# Designing a minibinder for a Uma2 family endonuclease

The target is a Uma2 family endonuclease from the Terrabacteria group, possibly a single domain of it.

Target sequence: MAEKATPHRPLSVEEYLALEESASVRHEYVAGETYALAGATDRHNRISLNIASRLLAAARGTPCRVYMSDMKLRASESVFYYPDVMVVCGPPEPGNPDFQRDPCLVVEVLSPSTEQIDRREKLLVYENIPSVGAYLVVSQDIRRVERHFRGEDGLWRKADLVDVGRFPVPCPPDTELTLDEVYEGL

Starting minibinder: NNRPLNKEELKEQRKAIREMVSRFGKLLKETAGMSKKEQKKELNKLLNEFFDEYAPLSQKDKFVFVIRKLKETHKKVTDKGEKFDFDKLLKEVL

Predicted starting complex, target first:
């Protein structure tokens, strides 16, 4: 199981952040409760690295920064996640070195234990962050990228790519990914 | 100092969670014929009842918490060989 509630008294955000500094595993945080994250498999890590490497190269000379795994996303005042890859554009927020807000692109690589409700929670949260232009759900076991993206009309759309293809991302500027890049060497 | 819940605290948390899940399911049935605006109003009343005495939470964050707890309930039912149609439930709420 990828995520289970840890039975503690409700934690404030400040308490969560303090405990997370010294924790032996990372936890997502939702409204006072923490949920331990499992470690990545070999394929999970390599897919994440392929994506992050491509995005990092594209981010050079732009205001965008690319983060992997260990950087918290404060998705709302009381919700923290650890996206596999995220892109944040614009100046860094002062005074919050341990997490980021307002990502432009969020990428999640599915683990074998990821359930559909986990993905629906994340989609609900991300589509309500104004800065997010796309959310990518990437399969480990087949060559598949499920792309959720904000159209020019502000409405969210979905597109599935299987085996081959290319797709734009909202950030860094003028950036595309291909499934060959996502699954390189796999 | 935050520590794992003791037996009595865990029992009370489980009871509150079961009540919340039960009332959420009942809410969906009772509001099925209402407009989306009216359903949202009733959802907000339920969320306020369960979170009124805790730190300030947005209605969205309260709802994310409910989704996490529904996931835990669905998991336990699936583990025992029972089925629960989460997809249908989420579509009716969202």
């Amino acid at each position: 199981m990828a995520e289970k509630a840890t039975p503690h008294r409700p934690l404030s955000v400040e308490e969560y952040l303090a405990l997370e500094e010294s924790a032996s595993v990372r936890h997502e945080y939702v409204a006072g409760e923490t949920y331990a994250l499992a470690g990545a498999t070999d394929r999970h890590n390599r897919i994440s690295l392929n994506i992050a490497s491509r995005l990092l190269a594209a981010a050079r000379g732009t205001p965008c920064r690319v983060y992997m795994s260990d950087m918290k996303l404060r998705a709302s005042e009381s919700v923290f996640y650890y996206p596999d890859v995220m892109v944040v554009c614009g100046p860094p927020e002062p005074g919050n070195p341990d997490f980021q807000r307002d990502p432009c692109l969020v990428v999640e690589v599915l683990s074998p234990s990821t359930e559909q409700i986990d993905r629906r929670e994340k989609l609900l949260v991300y589509e309500n962050i104004p800065s997010v232009g796309a959310y990518l759900v990437v399969s480990q076991d087949i060559r598949r990228v499920e792309r959720h993206f904000r159209g020019e009309d502000g409405l969210w759309r979905k597109a599935d790519l299987v085996d081959v293809g290319r797709f734009p991302v909202p950030c860094p500027p003028d950036t595309e990914l291909t499934l060959d890049e996502v699954y390189e060497g796999l | 100092n935050n520590r794992p819940l003791n037996k009595e605290e865990l029992k009370e948390q489980r009871k509150a969670i079961r009540e919340m899940v039960s009332r959420f399911g009942k809410l969906l049935k009772e509001t099925a014929g209402m407009s989306k605006k009216e359903q949202k109003k009733e959802l907000n009343k339920l969320l306020n009842e369960f979170f009124d005495e805790y730190a300030p939470l947005s209605q969205k964050d309260k709802f994310v918490f409910v989704i996490r707890k529904l996931k835990e309930t669905h998991k336990k039912v699936t583990d025992k060989g029972e089925k629960f149609d989460f997809d249908k439930l989420l579509k009716e709420v969202l």

Every structure here is a computer model, and every effect on binding is predicted from those models rather than measured.

## 1. What do L5A, in the opening loop, and K75R, in helix 3, do to the binder?

The pair is predicted to strengthen binding greatly, and this variant becomes the current lead. Binder Leu5 lay against the target's Pro7, His8 and Arg9, with a backbone hydrogen bond to Pro7, while Lys75 only grazed target Glu115. Neither Ala5 nor Arg75 keeps a lasting contact.

The binder shifts, giving up target Arg9 and Ala31 contacts made by Arg3, Glu9 and Leu57, and engaging helix 2: Lys40 forms a salt bridge with target Glu115, Leu47 meets Ile117, and Asn48 hydrogen-bonds to Gln116. The gain probably comes from this new seating, though neither substitution can be credited alone.

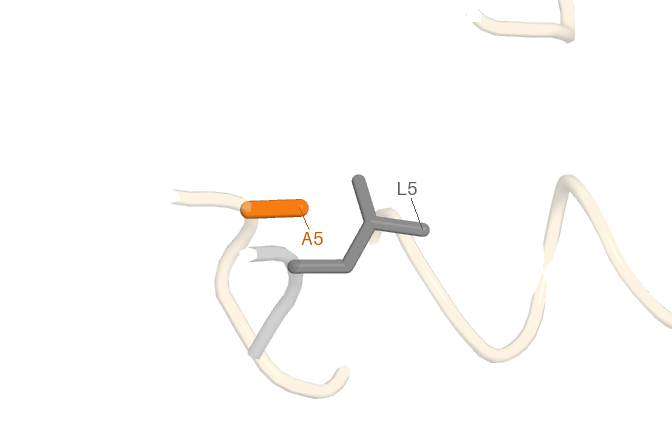
L5A, with the old binder laid onto the new pose and the old side chain gray, the new one orange, and target residues (blue in these close-ups) too distant to draw. These views use one predicted model apiece and draw its polar contacts as dashes; a bond that most other predictions lack is treated as absent in the text.

## 2. How does the binder respond to S58M, in a loop, with K60V, in helix 3?

This variant is predicted to be advantageous and takes over as the current lead, so both substitutions carry forward. Position 58 stays clear of the target as serine or methionine. Binder Val60 keeps the lysine's contacts with target Leu124 and Asn128 and adds Val125, while binder Asn1 gains a backbone hydrogen bond to Asn128. A compact nonpolar side chain plausibly suits this greasy stretch of target helix, although K60V is not tested alone.

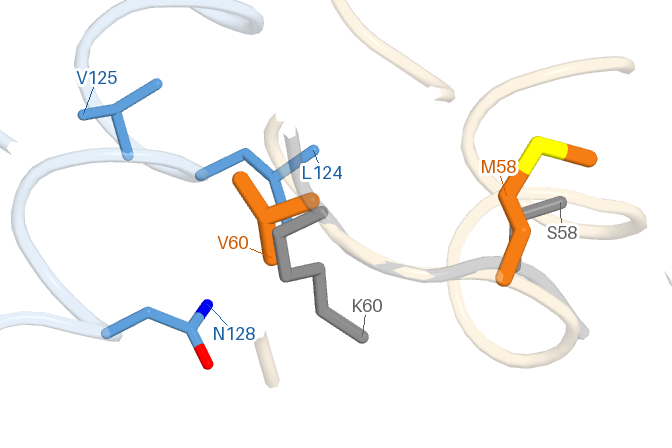
K60V and S58M, with target Leu124, Val125 and Asn128.

## 3. What happens with N44M in helix 2 and V64K in helix 3?

Binding is predicted to weaken sharply, and the variant cannot be placed reliably on the target. In the current lead, binder Asn44 only brushes target Glu115 and Ile117, whereas Val64 nestles against Val30 and Glu121. A long, charged lysine in that snug spot is the likelier problem, but there is no dependable pose to confirm it.

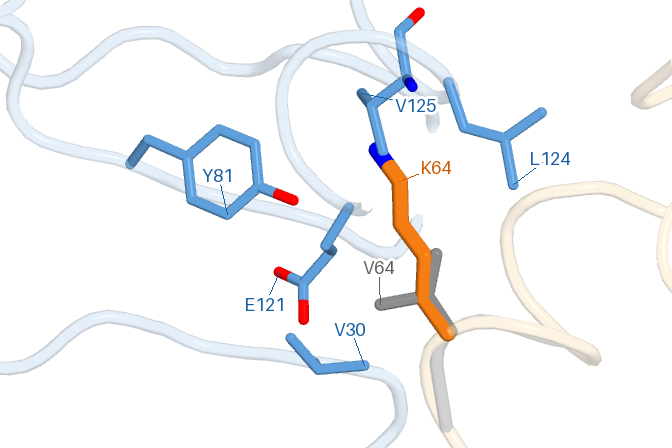
V64K, laid onto the earlier design's pose, with target Val30, Tyr81, Glu121, Leu124 and Val125.

## 4. How does helix 2 fare with N48Y and F51E?

The pair is expected to hurt badly. Binder Asn48 hydrogen-bonded to target Gln116 and Arg120, but Tyr48 merely leans on Arg120. Binder Phe51 spanned Ile117, Arg120, Glu121 and Leu124, while Glu51 reaches only Arg120, forming a salt bridge. Binder Asp52 also loses Arg120, and Ala55 loses Leu124. The new charge pair apparently cannot replace the lost hydrogen bonds and broad nonpolar cover.

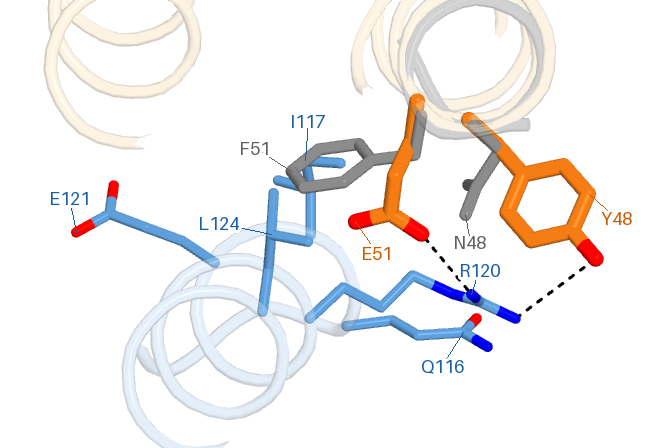
F51E and N48Y, with target Gln116, Ile117, Arg120, Glu121 and Leu124.

## 5. What comes of A5F in the opening loop and L27F in helix 1?

They are predicted to be tolerated, with no clear gain, so the current lead stays. Neither binder position holds the target before or after, which probably leaves the rings little to contribute. A new contact between binder Asn2 and target Asn128 makes no evident difference.

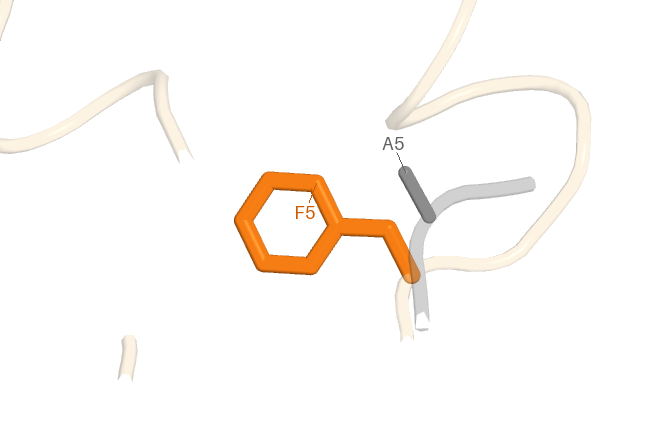
A5F, with no target residue near enough to draw.

## 6. What if two lysines change, through K40N in helix 2 and K69H in helix 3?

Predicted binding is essentially unchanged. Binder Asn40 gives up the salt bridge to target Glu115. His69 trades a salt bridge with target Glu33 for a hydrogen bond, and removes a positive charge from beside target Lys4. These bridges may be worth little, as is common where water competes for charged groups.

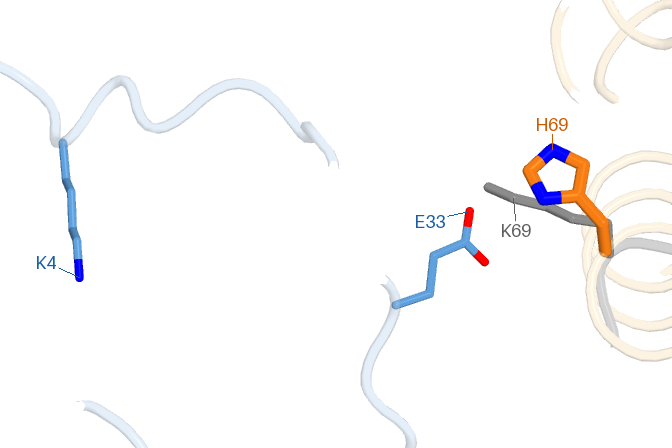
K69H, with target Lys4 and Glu33.

## 7. Where do K40Q and F51I, both in helix 2, leave the design?

Together they are predicted to weaken binding. Binder Gln40 only skims target Glu115, and Ile51 keeps Ile117 and Arg120 but falls short of Glu121 and Leu124. New polar contacts, from binder Asn44 to Glu115 and Lys71 to Glu121, do not compensate. Since losing Lys40 was tolerated in variant 6, the shorter reach of isoleucine is the likelier cause.

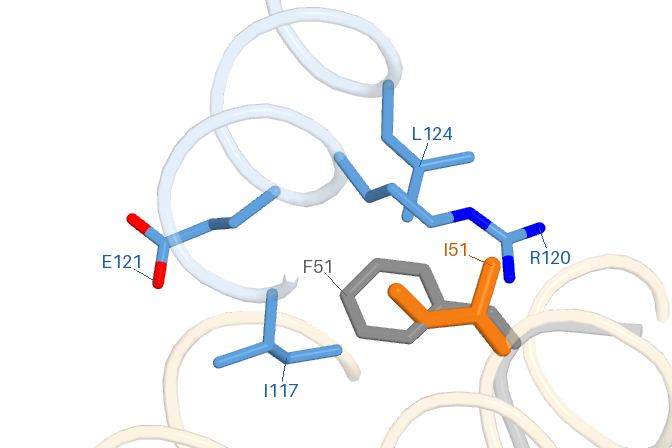
F51I, with target Ile117, Arg120, Glu121 and Leu124.

## 8. What is the effect of K40E in helix 2 alongside K71R in helix 3?

The combination is predicted to be tolerated, without displacing the current lead. Binder Glu40 now puts a negative charge near target Glu115. Arg71 preserves the lysine's contact with Ile117 and salt bridge to Asp118, and also pairs with Glu115. The two effects may cancel, or both may be small.

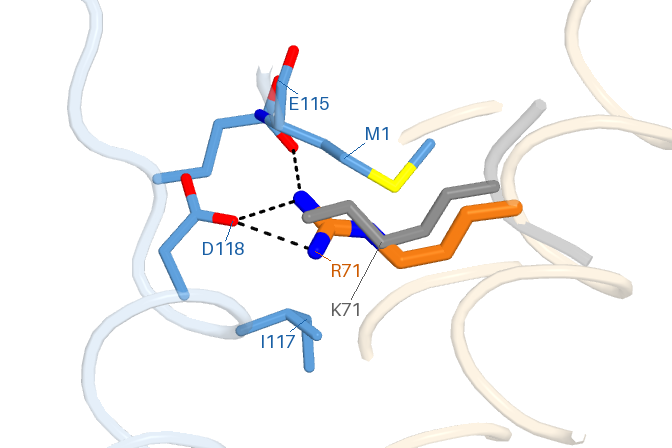
K71R, with target Glu115, Ile117 and Asp118.

## 9. How does helix 3 take V64R and R68Y?

This variant is predicted to be severely damaging, and no trustworthy pose emerges. In the current lead, binder Val64 sits against target Val30 and Glu121, while Arg68 forms salt bridges with Glu28 and Glu121 and lies across Val30 and Tyr35. Tyrosine cannot supply that charge, and arginine may crowd position 64 as lysine seemed to. Either could explain the result.

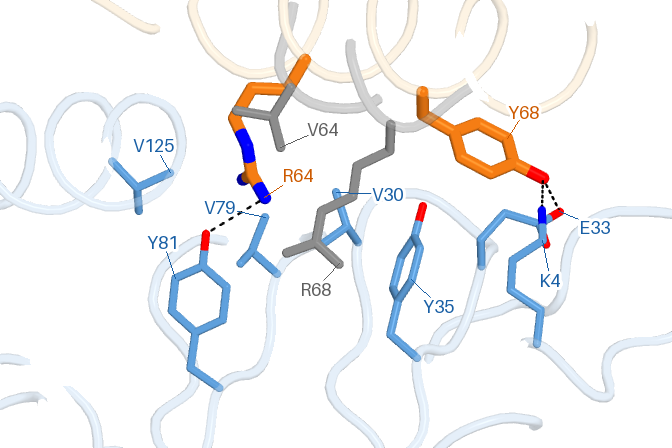
V64R and R68Y, with target residues including Val30, Glu33, Tyr35 and Val125.

## 10. What follows from the charge reversals K29E in helix 1 and K80D in helix 3?

They are expected neither to help nor to hurt. Neither binder position makes a persistent target contact with either charge, which probably explains the indifference.

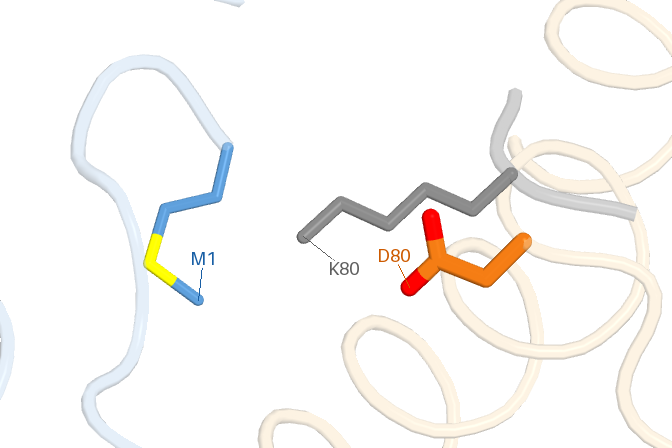
K80D, with target Met1.

## 11. What do D52E in helix 2 and F63M in helix 3 bring?

The pair is predicted to be tolerated but no better. Binder Glu52 keeps the salt bridge to target Arg120, and Met63 rests against Leu124 as the phenylalanine did, so both preserve the local chemistry. Binder Asn48 loses its hydrogen bonding to Arg120 at no apparent net cost.

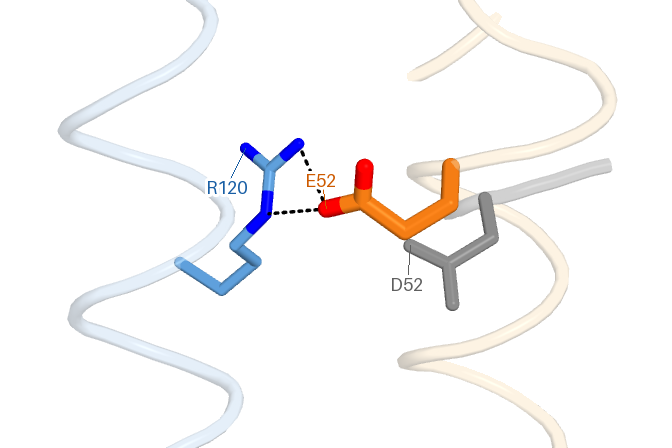
D52E, with target Arg120.

## 12. How do D61N and F63R, both in helix 3, affect the binder?

A large weakening of binding is predicted. Binder Asp61 hydrogen-bonded to target Ser76 and to the side chain and backbone of Ser78, and touched Val79. The neutral Asn61 retains only Ser76. Arg63 still reaches target Leu124 but brings a charge to that nonpolar surface, and binder Ala55 loses its contact there. Both substitutions could contribute.

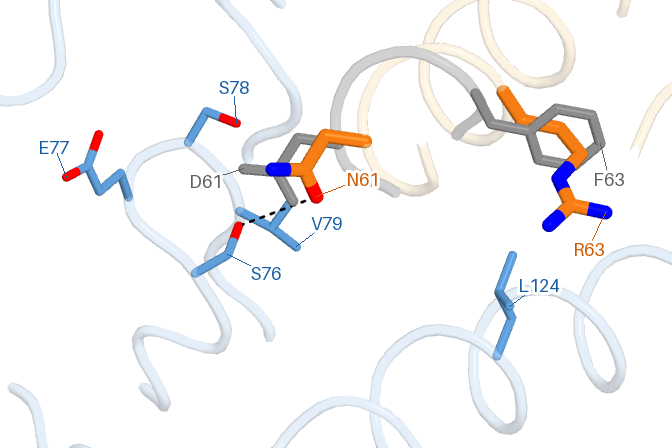
D61N and F63R, with target Ser76, Glu77, Ser78, Val79 and Leu124.

## 13. What about F51L in helix 2 with V60E in helix 3?

These substitutions are expected to hurt. Like isoleucine, binder Leu51 covers target Ile117 and Arg120 but misses Glu121 and Leu124. Glu60 gains a hydrogen bond to target Asn128 but loses Val125, and binder Asn1 lets go of Asn128. Thinner nonpolar cover of the target helix is a reasonable explanation.

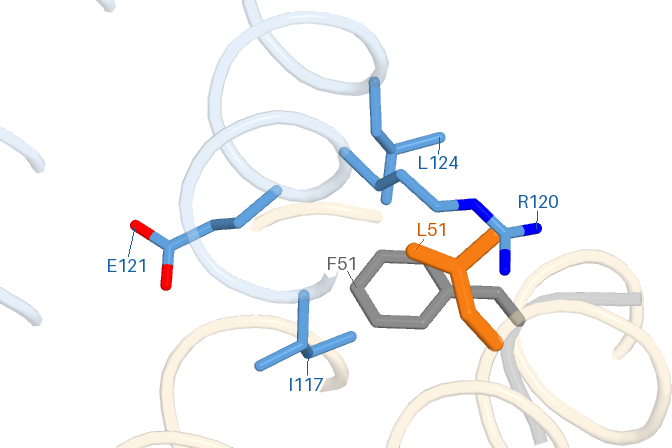
F51L, with target Ile117, Arg120, Glu121 and Leu124.

## 14. What results from F63H and K69L in helix 3?

The variant is predicted to be highly damaging, and it docks differently. Binder His63 leaves target Leu124 and only glances off Asn128, while Leu69 loses the salt bridge and all steady contact with Glu33. Earlier variants suggest that position 63 prefers a nonpolar side chain and position 69 a polar partner for Glu33, and this pair removes both.

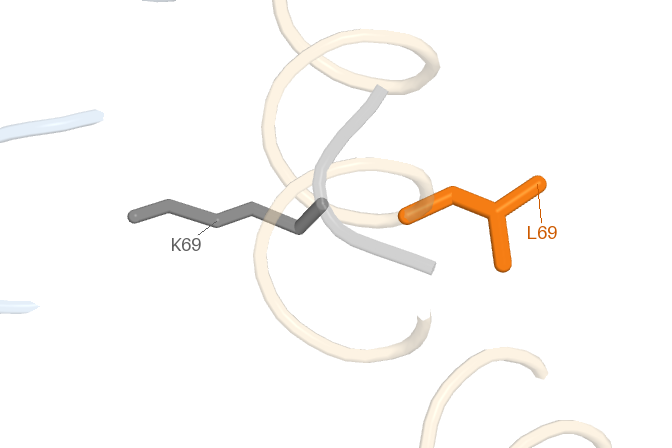
K69L, with the old binder laid onto the new pose and no target residue near enough to draw.

## 15. How does the design fare with F51Y in helix 2 and V64N in helix 3?

Binding is predicted to weaken. Binder Tyr51 keeps all the phenylalanine's contacts and adds a hydrogen bond to the backbone of target Glu121. Asn64, however, loses target Val30, while binder Asp61 loses the Ser78 backbone and Lys71 loses Ile117. Suspicion falls on the polar residue at 64, though the tyrosine is not cleared.

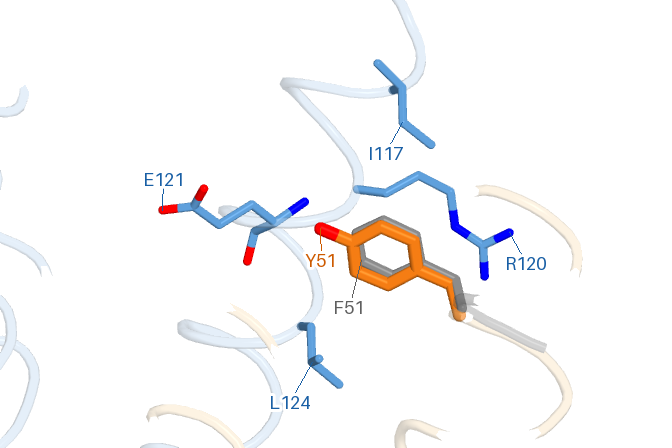
F51Y, with target Ile117, Arg120, Glu121 and Leu124.

## 16. What happens when K40E in helix 2 is paired with F65K in helix 3?

The substitutions are predicted to be tolerated, leaving the current lead in place. Binder Glu40 drops away from target Glu115, which binder Lys71 picks up. Lys65 touches target Ala31 as the phenylalanine did, suggesting that this modest contact needs no ring.

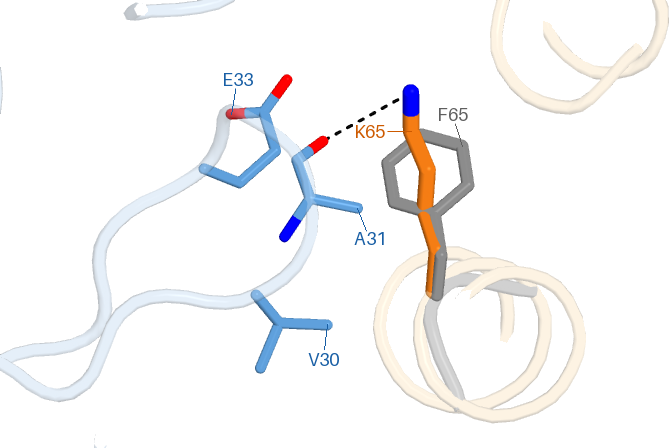
F65K, with target Val30, Ala31 and Glu33.

## 17. What do F51R in helix 2 and K71E in helix 3 do together?

They are expected to hurt a great deal. Binder Arg51 contacts only target Arg120, itself positive. Glu71 forms a salt bridge with Arg120 but abandons Ile117 and Asp118, and binder Leu47 also leaves Ile117. As in variant 4, a charge at position 51 accompanies the loss of nonpolar cover, and a new salt bridge apparently cannot offset it.

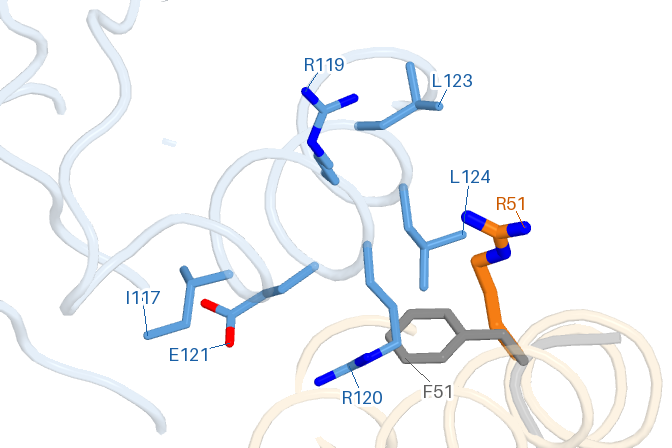
F51R, with target residues including Ile117, Arg120, Glu121 and Leu124.

## What this target wants from a binder

The best design is variant 2, carrying L5A, S58M, K60V and K75R. It has a confidently modelled interface and is predicted to bind far better than the starting design.

Final sequence: NNRPANKEELKEQRKAIREMVSRFGKLLKETAGMSKKEQKKELNKLLNEFFDEYAPLMQVDKFVFVIRKLKETHRKVTDKGEKFDFDKLLKEVL

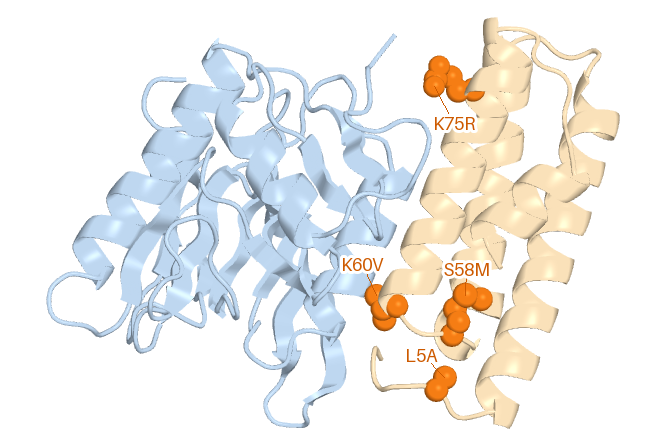
The final complex, with the target pale blue, the binder pale orange and the side chains that differ from the start as orange spheres.

Because substitutions come in pairs, preferences at single positions are inferences. The predictions favor nonpolar cover of the target helix around Ile117, Leu124 and Val125, supplied by binder helices 2 and 3. That means a broad aromatic ring at binder position 51, valine at 60, phenylalanine or methionine at 63, and a compact nonpolar residue at 64, facing target Val30.

Around this core, they favor keeping binder Asp61 for target Ser76 and Ser78, Arg68 for Glu28 and Glu121, and Asn48 for Gln116. An acid at binder position 52 suits target Arg120, lysine or arginine at 71 suits Asp118, and lysine or histidine at 69 suits Glu33. Binder positions 5, 27, 29, 40, 65 and 80 appear permissive in the final pose.

The changes to avoid, by these predictions, are charged or polar replacements at binder positions 63 and 64, charged or smaller residues at 51, and any trade of nonpolar cover for an extra salt bridge or hydrogen bond.